Researcher: The target is dTDP-4-dehydrorhamnose 3,5-epimerase from an Acidimicrobiaceae bacterium, and the binder is a nanobody.

Target sequence: MKLLREPLPGLLEFEFAIHGDDRGSFRETFNRATLAGFGVGLDIMQDNESWSASRGTIRGLHLQTGEAAQGKLIRVTRGRVLDVALDLRPDSPTHLQHVAIELSDETPGLFWIPAGFAHGFCTLEDDTVMTYKVDAPYDPAAERTIRFDDPELGIDWPIDRADAILSDKDAVAPPLSAYLAEVTA

Starting nanobody: EVQLQASGGGFVQPGGSLRLSCAASGYTSRGFTMGWFRQAPGKEREFVSAISDLKGDTTYYADSVKGRFTISRDNSKNTVYLQMNSLRAEDTATYYCAPSRLVNFVNSAGFYAYWGQGTQVTVSS

Modelled complex:
């Protein structure tokens, strides 16, 4: 496993060491000691998988606040996504900046999103599978949603809202300004 | 393993043309932004051009090359091209290609990886 870059402070992009032969390939997708060497002290509490049947499915933007805040170690095992991380850490030099990164099974990578970022993605292929490990369990009281297409975010999604497949929660997500007003109150 | 090979450099007179190629093995160009950067001796790598496949082919150019250089992609050959027309002495540099998974920050060399060997372009009379 190799660290490729740190697009914003604390966001880390990794590449797998893939060992191949005529039978196929092998890769290590998680190693606690290796990741700790890069400053990722991940106590895994939960491992999640999402399957999205259709291209143009959007999930997010989501985060958990307070003591339930999550770091997320993300990869795509089938298909392709545009993955987005938004810096919501109040004292960050990159507060309200975002990173948009393509993740796929054809160009496999591993993306670490530390606590304090909101996360979302848009599927670019049918039958897309994302897996991610988190260091805090799901806490619905701490979960916050932010409108994925808020114009203040400047995220260039590959699909218009009218064509996006959204959960009910994501479809009615509040704007960024509502989140910021809450966390500063 | 991703491997990139830049080629097509050479000597050319001012006003001439060259076409650079960036051939990749071990990956498809799908899912990457492909960037061209150049470096003259004693200078840092500077952005030249990039092509992204997120919304079809989206192209980006440094101001210094707009209207003279054209980036393109041939999916059947898994190759990215940089057509350089109206070359000037200031275009003399080693040209490098590299991929990135990022679709924002396309003009920053720090967000590209897998830097291969460059190809020398020399514009001189």
């Amino acid at each position: 496993m190799k660290l490729l870059r740190e697009p914003l402070p604390g966001l880390l992009e990794f590449e797998f060491a893939i060992h191949g032969d005529d039978r196929g390939s092998f890769r290590e997708t998680f190693n606690r000691a290796t990741l700790a060497g890069f400053g990722v002290g991940l106590d895994i509490m939960q491992d999640n998988e999402s399957w999205s049947a259709s291209r143009g499915t959007i999930r997010g933007l989501h985060l958990q606040t307070g003591e339930a805040a999550q770091g997320k170690l993300i990869r795509v095992t089938r298909g392709r996504v545009l993955d987005v991380a938004l810096d919501l850490r109040p004292d960050s030099p990159t507060h309200l900046q975002h990173v948009a990164i393509e993740l796929s099974d054809e160009t496999p990578g591993l993306f670490w999103i530390p606590a304090g970022f909101a996360h979302g993605f848009c599927t670019l292929e049918d039958d897309t599978v994302m897996t991610y490990k988190v260091d805090a369990p799901y806490d619905p009281a701490a979960e916050r949603t932010i409108r994925f297409d808020d114009p203040e975010l400047g995220i260039d999604w590959p699909i218009d809202r009218a064509d996006a497949i959204l959960s009910d929660k994501d479809a009615v997500a509040p704007p960024l300004s509502a989140y910021l007003a809450e966390v500063t109150a | 393993e991703v491997q990139l090979q830049a080629s097509g450099g050479g000597f050319v007179q001012p006003g001439g043309s060259l076409r650079l190629s960036c051939a990749a093995s071990g990956y498809t160009s799908r899912g990457f932004t492909m960037g061209w950067f150049r470096q003259a001796p004693g200078k840092e790598r500077e952005f030249v051009s990039a092509i992204s496949d997120l919304k079809g082919d989206t192209t980006y150019y440094a101001d210094s090359v707009k209207g003279r250089f054209t980036i393109s992609r041939d999916n059947s050959k898994n190759t990215v091209y940089l057509q350089m027309n109206s070359l000037r002495a200031e275009d003399t540099a080693t040209y490098y290609c590299a991929p990135s998974r990022l679709v924002n920050f396309v003009n920053s060399a720090g967000f590209y990886a897998y830097w291969g060997q460059g190809t020398q372009v020399t514009v001189s009379s």

Where is the site?

Modeller: Numbering each chain sequentially, with no antibody scheme, it spans target strands bearing R5, E13, L82 and H98 to L103, plus loops around P7, E106 and D156 to D160. All structures and binding effects here are computed, not measured. Each variant is compared with the baseline, the best design so far.

Researcher: Binder K55, in CDR2, forms a salt bridge with target D156 and contacts W157 and P158. Does K55R reduce binding?

Modeller: Yes, predicted binding drops sharply, with no reliable pose. The charge is conserved, so the bulkier tip may fit poorly in this context.

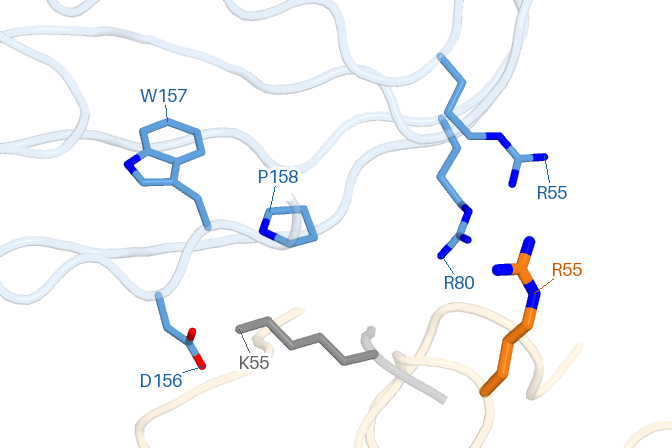
K55R overlaid on the baseline pose near target D156 and P158, with the old side chain gray, the new one orange and target residues blue. Here and below, any dashes link polar atoms that lie close in one sampled model; the discussion ignores those that don't recur across predictions.

Researcher: Binder L102, in CDR3, rests against target P7 and V99. Predict the consequence of L102M.

Modeller: Probably much weaker engagement, and no dependable placement. Flexible, unbranched methionine may fill this hydrophobic patch less firmly.

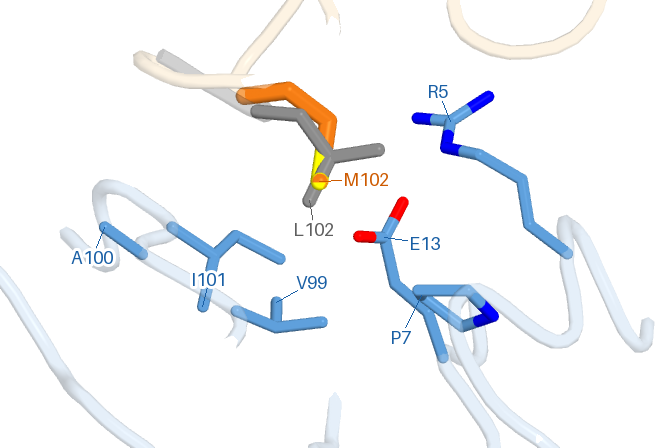
L102M near target P7 and V99.

Researcher: Binder R101, in CDR3, pairs with target E13 and hydrogen-bonds to the E102, T107 and P108 backbone. Is R101L worth synthesizing for tighter binding?

Modeller: No, it probably binds far worse, and its pose is uncertain. Leucine cannot make the salt bridge or any side-chain hydrogen bond, a likely cause.

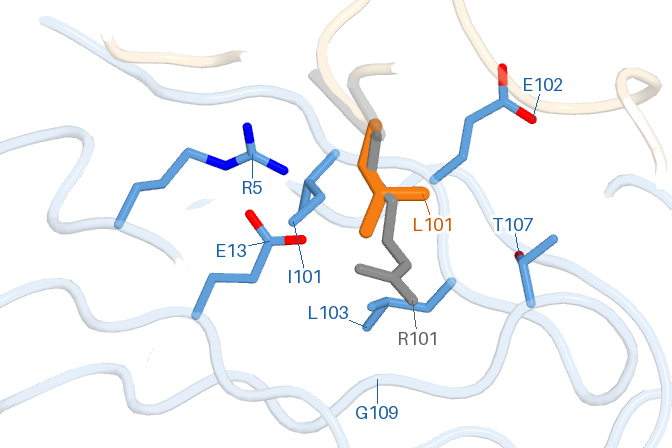
R101L overlaid on the baseline pose near target E13 and E102.

Researcher: Binder F32, in CDR1, touches target T107. In CDR3, V103 meets target L82, A100 and E102, while P99 and A113 graze R5. Does F32H/P99Q/V103W/A113D improve or spoil binding?

Modeller: It is predicted to spoil it. Binder W103 reaches target L124 and D113 pairs with R5, but binder L54 loses L82 and L124, and K55 trades D156 for D160. Tryptophan may crowd CDR2, though no edit is isolated.

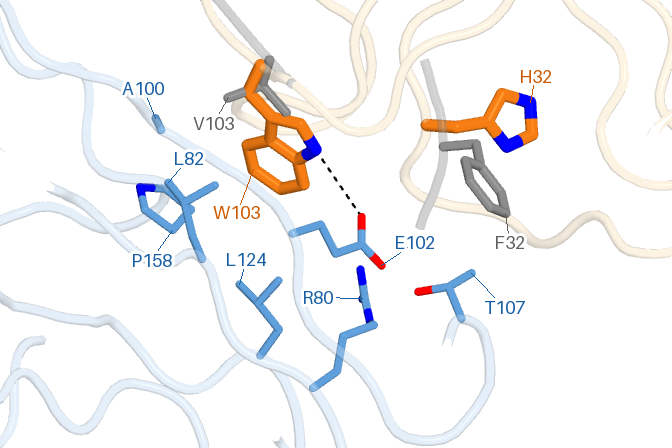
V103W and F32H near target L82, E102 and L124.

Researcher: Binder L54, in CDR2, nestles against target L82, L124 and P158. How does L54K change predicted affinity?

Modeller: It falls steeply, leaving no credible pose. Putting a charge among those nonpolar side chains is probably costly.

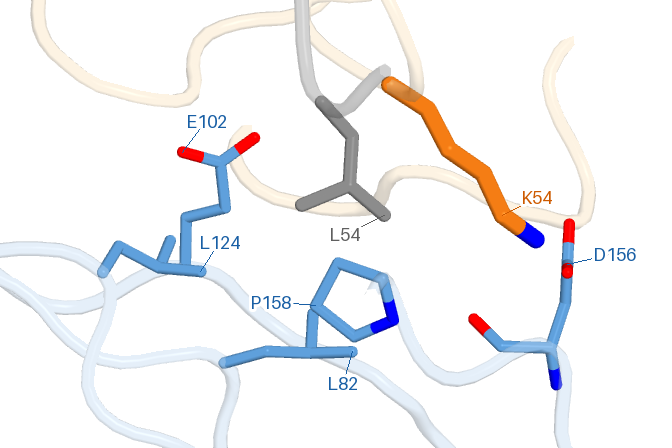
L54K overlaid on the baseline pose near target L82, L124 and P158.

Researcher: Back at binder L102, beside target P7 and V99, does L102I reduce binding?

Modeller: No, predicted binding increases greatly, and this becomes the baseline. Isoleucine keeps both contacts and adds target R5 and I101, while binder N104 gains a hydrogen bond to H98. Branching near the backbone may suit this strand-like stretch.

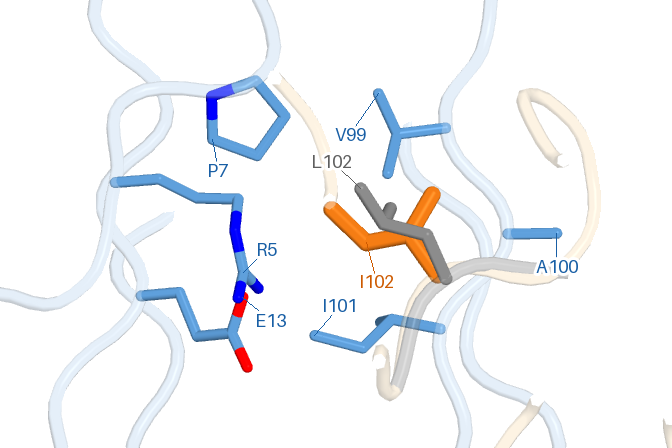
L102I near target R5, P7, V99 and I101.

Researcher: Binder G31, in CDR1, skims target R80, E102 and T107. Binder K55 pairs with D156, I102 covers the P7 patch, and A113 brushes R5. What do you predict for G31L/K55R/I102Y/A113D?

Modeller: Probably stronger engagement, and all four edits carry forward. Binder Y102 keeps the patch and hydrogen-bonds to target E13, D113 pairs with R5, and R55 pairs with D160 and bonds to the W157 and I159 backbone. Binder L31 hardly makes contact, and D53 loses its bridge to R80. Credit cannot be divided, but K55R's earlier setback evidently depends on context.

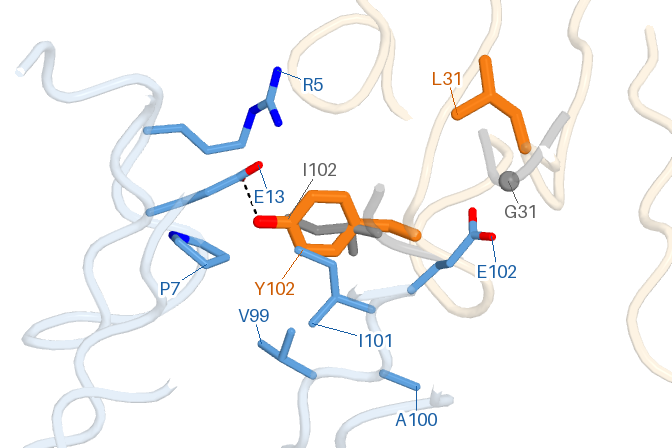
I102Y and G31L near target P7, E13 and E102.

Researcher: In CDR3, binder R101 pairs with target E13, N104 bonds to H98 and A100, F111 lies against R5 and P7, and Y112 grazes R5. Is R101K/N104T/F111S/Y112H worth making?

Modeller: No, it probably binds much worse, with no trustworthy pose. Shortened hydrogen-bonding side chains and the lost F111 ring could each contribute.

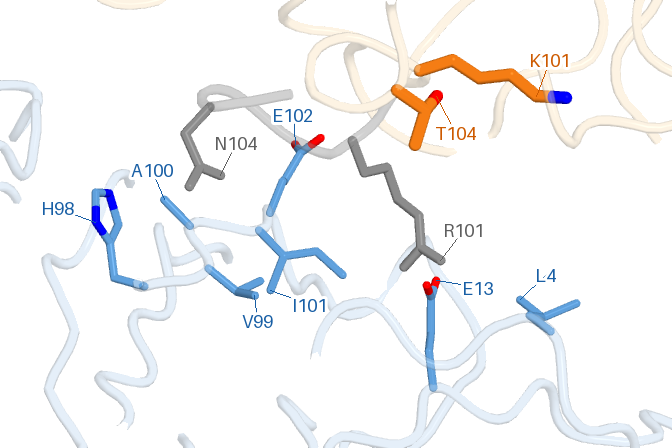
R101K and N104T overlaid on the baseline pose near target E13, H98 and A100.

Researcher: Binder T28, in CDR1, only brushes target E106. Does T28N help or hurt?

Modeller: Neither, in the prediction, so the baseline stays. Asparagine is just as peripheral, and binder N104 loses a hydrogen bond to target H98 at no evident cost.

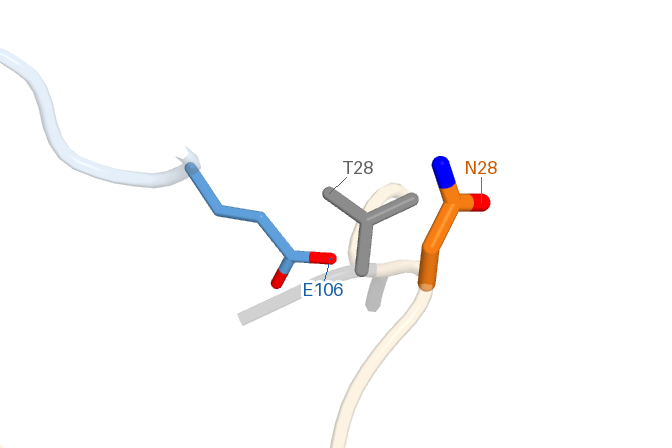
T28N near target E106.

Researcher: Binder R30, in CDR1, touches target R80 and forms salt bridges with E106 and E125. Describe predicted affinity after R30Y.

Modeller: It holds steady, and the edit is not kept. Tyrosine gives up the bridges and only skims target R80 and E102, while binder S29 gains a backbone bond to E106. Those charge pairs may be worth little because water competes for them.

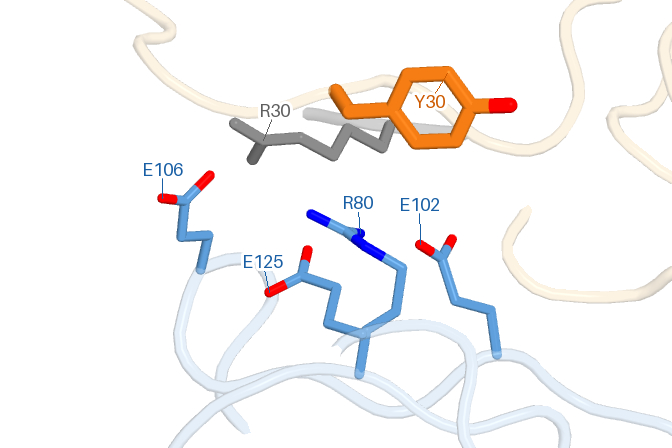
R30Y near target R80, E106 and E125.

Researcher: Binder S29 makes glancing contact with target E106. Does S29Y reduce binding?

Modeller: No, predicted binding holds, and the baseline stands. The ring settles against E106, but covering a charged residue at the rim apparently adds little.

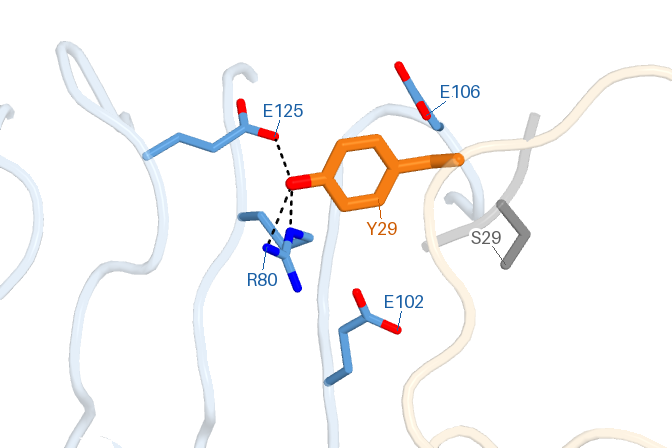
S29Y near target E106.

Researcher: Binder F32 now contacts target L82, E102 and L124. In CDR3, F105 touches V99, F111 covers R5 and P7, and Y112 skims R5. Predict the effect of F32Y/F105L/F111G/Y112E.

Modeller: Probably far weaker engagement, without a convincing pose. Stripping away F111's side chain is one plausible cause, but the edits cannot be separated.

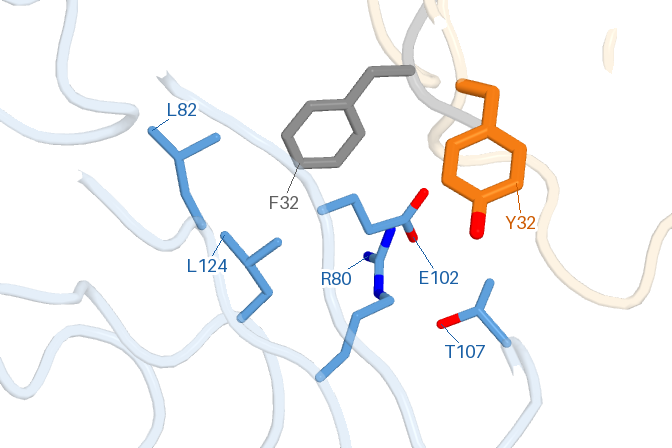
F32Y overlaid on the baseline pose near target L82, E102 and L124.

Researcher: Binder F105 leans on target V99. Is F105P worth synthesizing?

Modeller: Likely yes: predicted binding improves, making it the baseline. Proline has no lasting target contact, but neighbouring binder N104 shifts from V99 to H98 and pairs backbone to backbone with A100. Proline may hold the loop in a favorable shape.

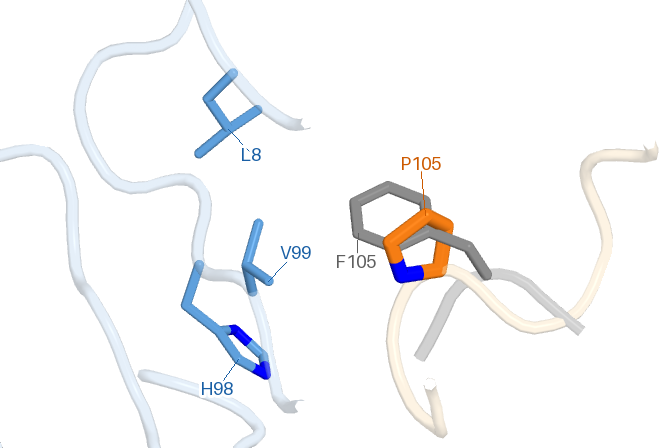
F105P near target H98 and V99.

Researcher: Binder D113 forms a salt bridge with target R5. Does D113A improve or spoil binding?

Modeller: It is predicted to spoil it badly, and the pose becomes unreliable. The starting design manages with alanine here, so the altered interface seems to have become dependent on this bridge.

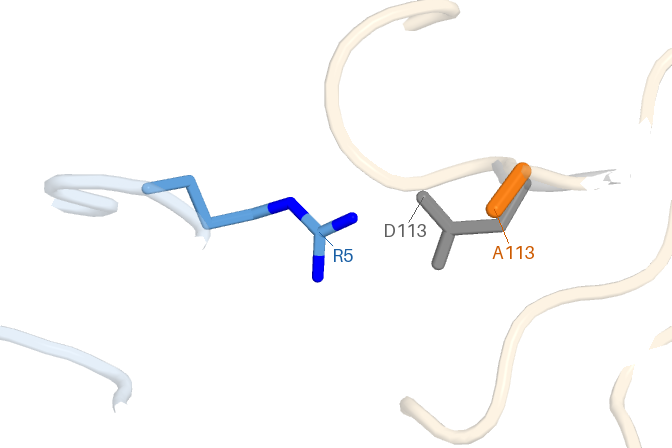
D113A overlaid on the baseline pose near target R5.

Researcher: Binder S29 bonds to target E106, R55 grips W157 through D160, T58 in CDR2 has no stable contact, and F111 covers R5 and P7. How does S29F/R55Q/T58A/F111L change predicted affinity?

Modeller: It falls sharply, with no secure pose. Losing R55's charge or F111's flat ring could explain it, though neither is isolated.

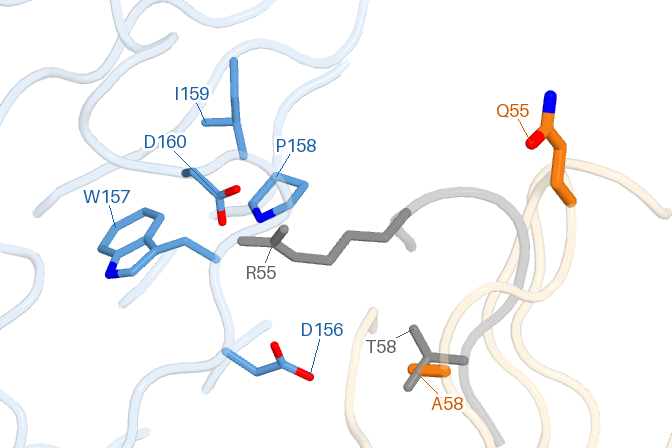
R55Q and T58A overlaid on the baseline pose near target W157 to D160.

Researcher: Returning to binder D113 and its bridge to target R5, does D113S reduce binding?

Modeller: Yes, predicted binding drops, though less than with alanine. Serine still hydrogen-bonds to R5, probably a partial substitute for the charge pair.

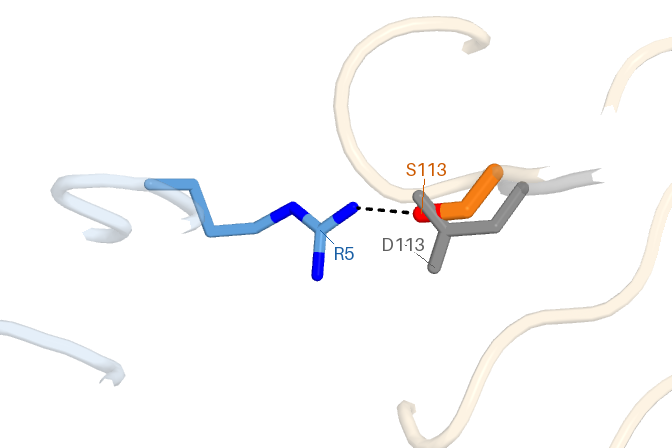
D113S near target R5.

Researcher: Which design is best overall?

Modeller: The one carrying G31L/K55R/L102Y/F105P/A113D. It has a confidently modelled interface and is predicted to bind far better than the start.

Final sequence: EVQLQASGGGFVQPGGSLRLSCAASGYTSRLFTMGWFRQAPGKEREFVSAISDLRGDTTYYADSVKGRFTISRDNSKNTVYLQMNSLRAEDTATYYCAPSRYVNPVNSAGFYDYWGQGTQVTVSS

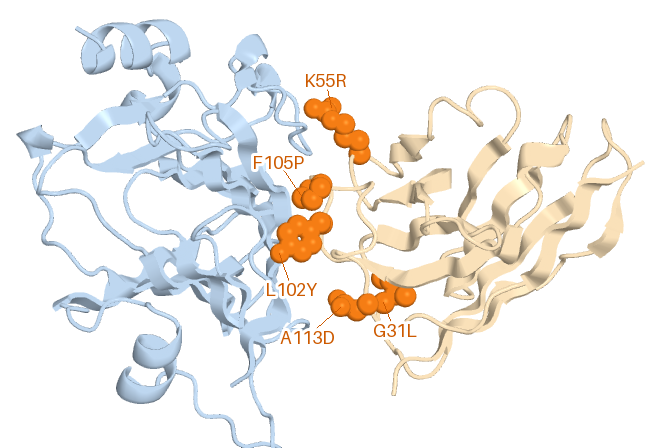
The final complex, with the target pale blue, the binder pale orange and side chains that differ from the start as orange spheres.

Researcher: What does this target want from a binder?

Modeller: The predictions favor a CDR3 that pairs its backbone with target A100 and E102. On the binder, they favor arginine at 101 for target E13, isoleucine or, with its accompanying edits, tyrosine at 102 for the P7 and V99 patch, proline at 105, and aspartate at 113 for R5. CDR2 does best with nonpolar leucine at 54 and a positive residue at 55 facing the D156 to D160 loop, with lysine or arginine depending on context.

Binder V103, N104 and F111 look worth keeping, although they change only in combined edits. Positions 28 to 30 tolerate the single edits tried without gain. The predictions argue against lysine at 54, leucine at 101, methionine at 102, and removing the charge at 113 once the interface relies on it.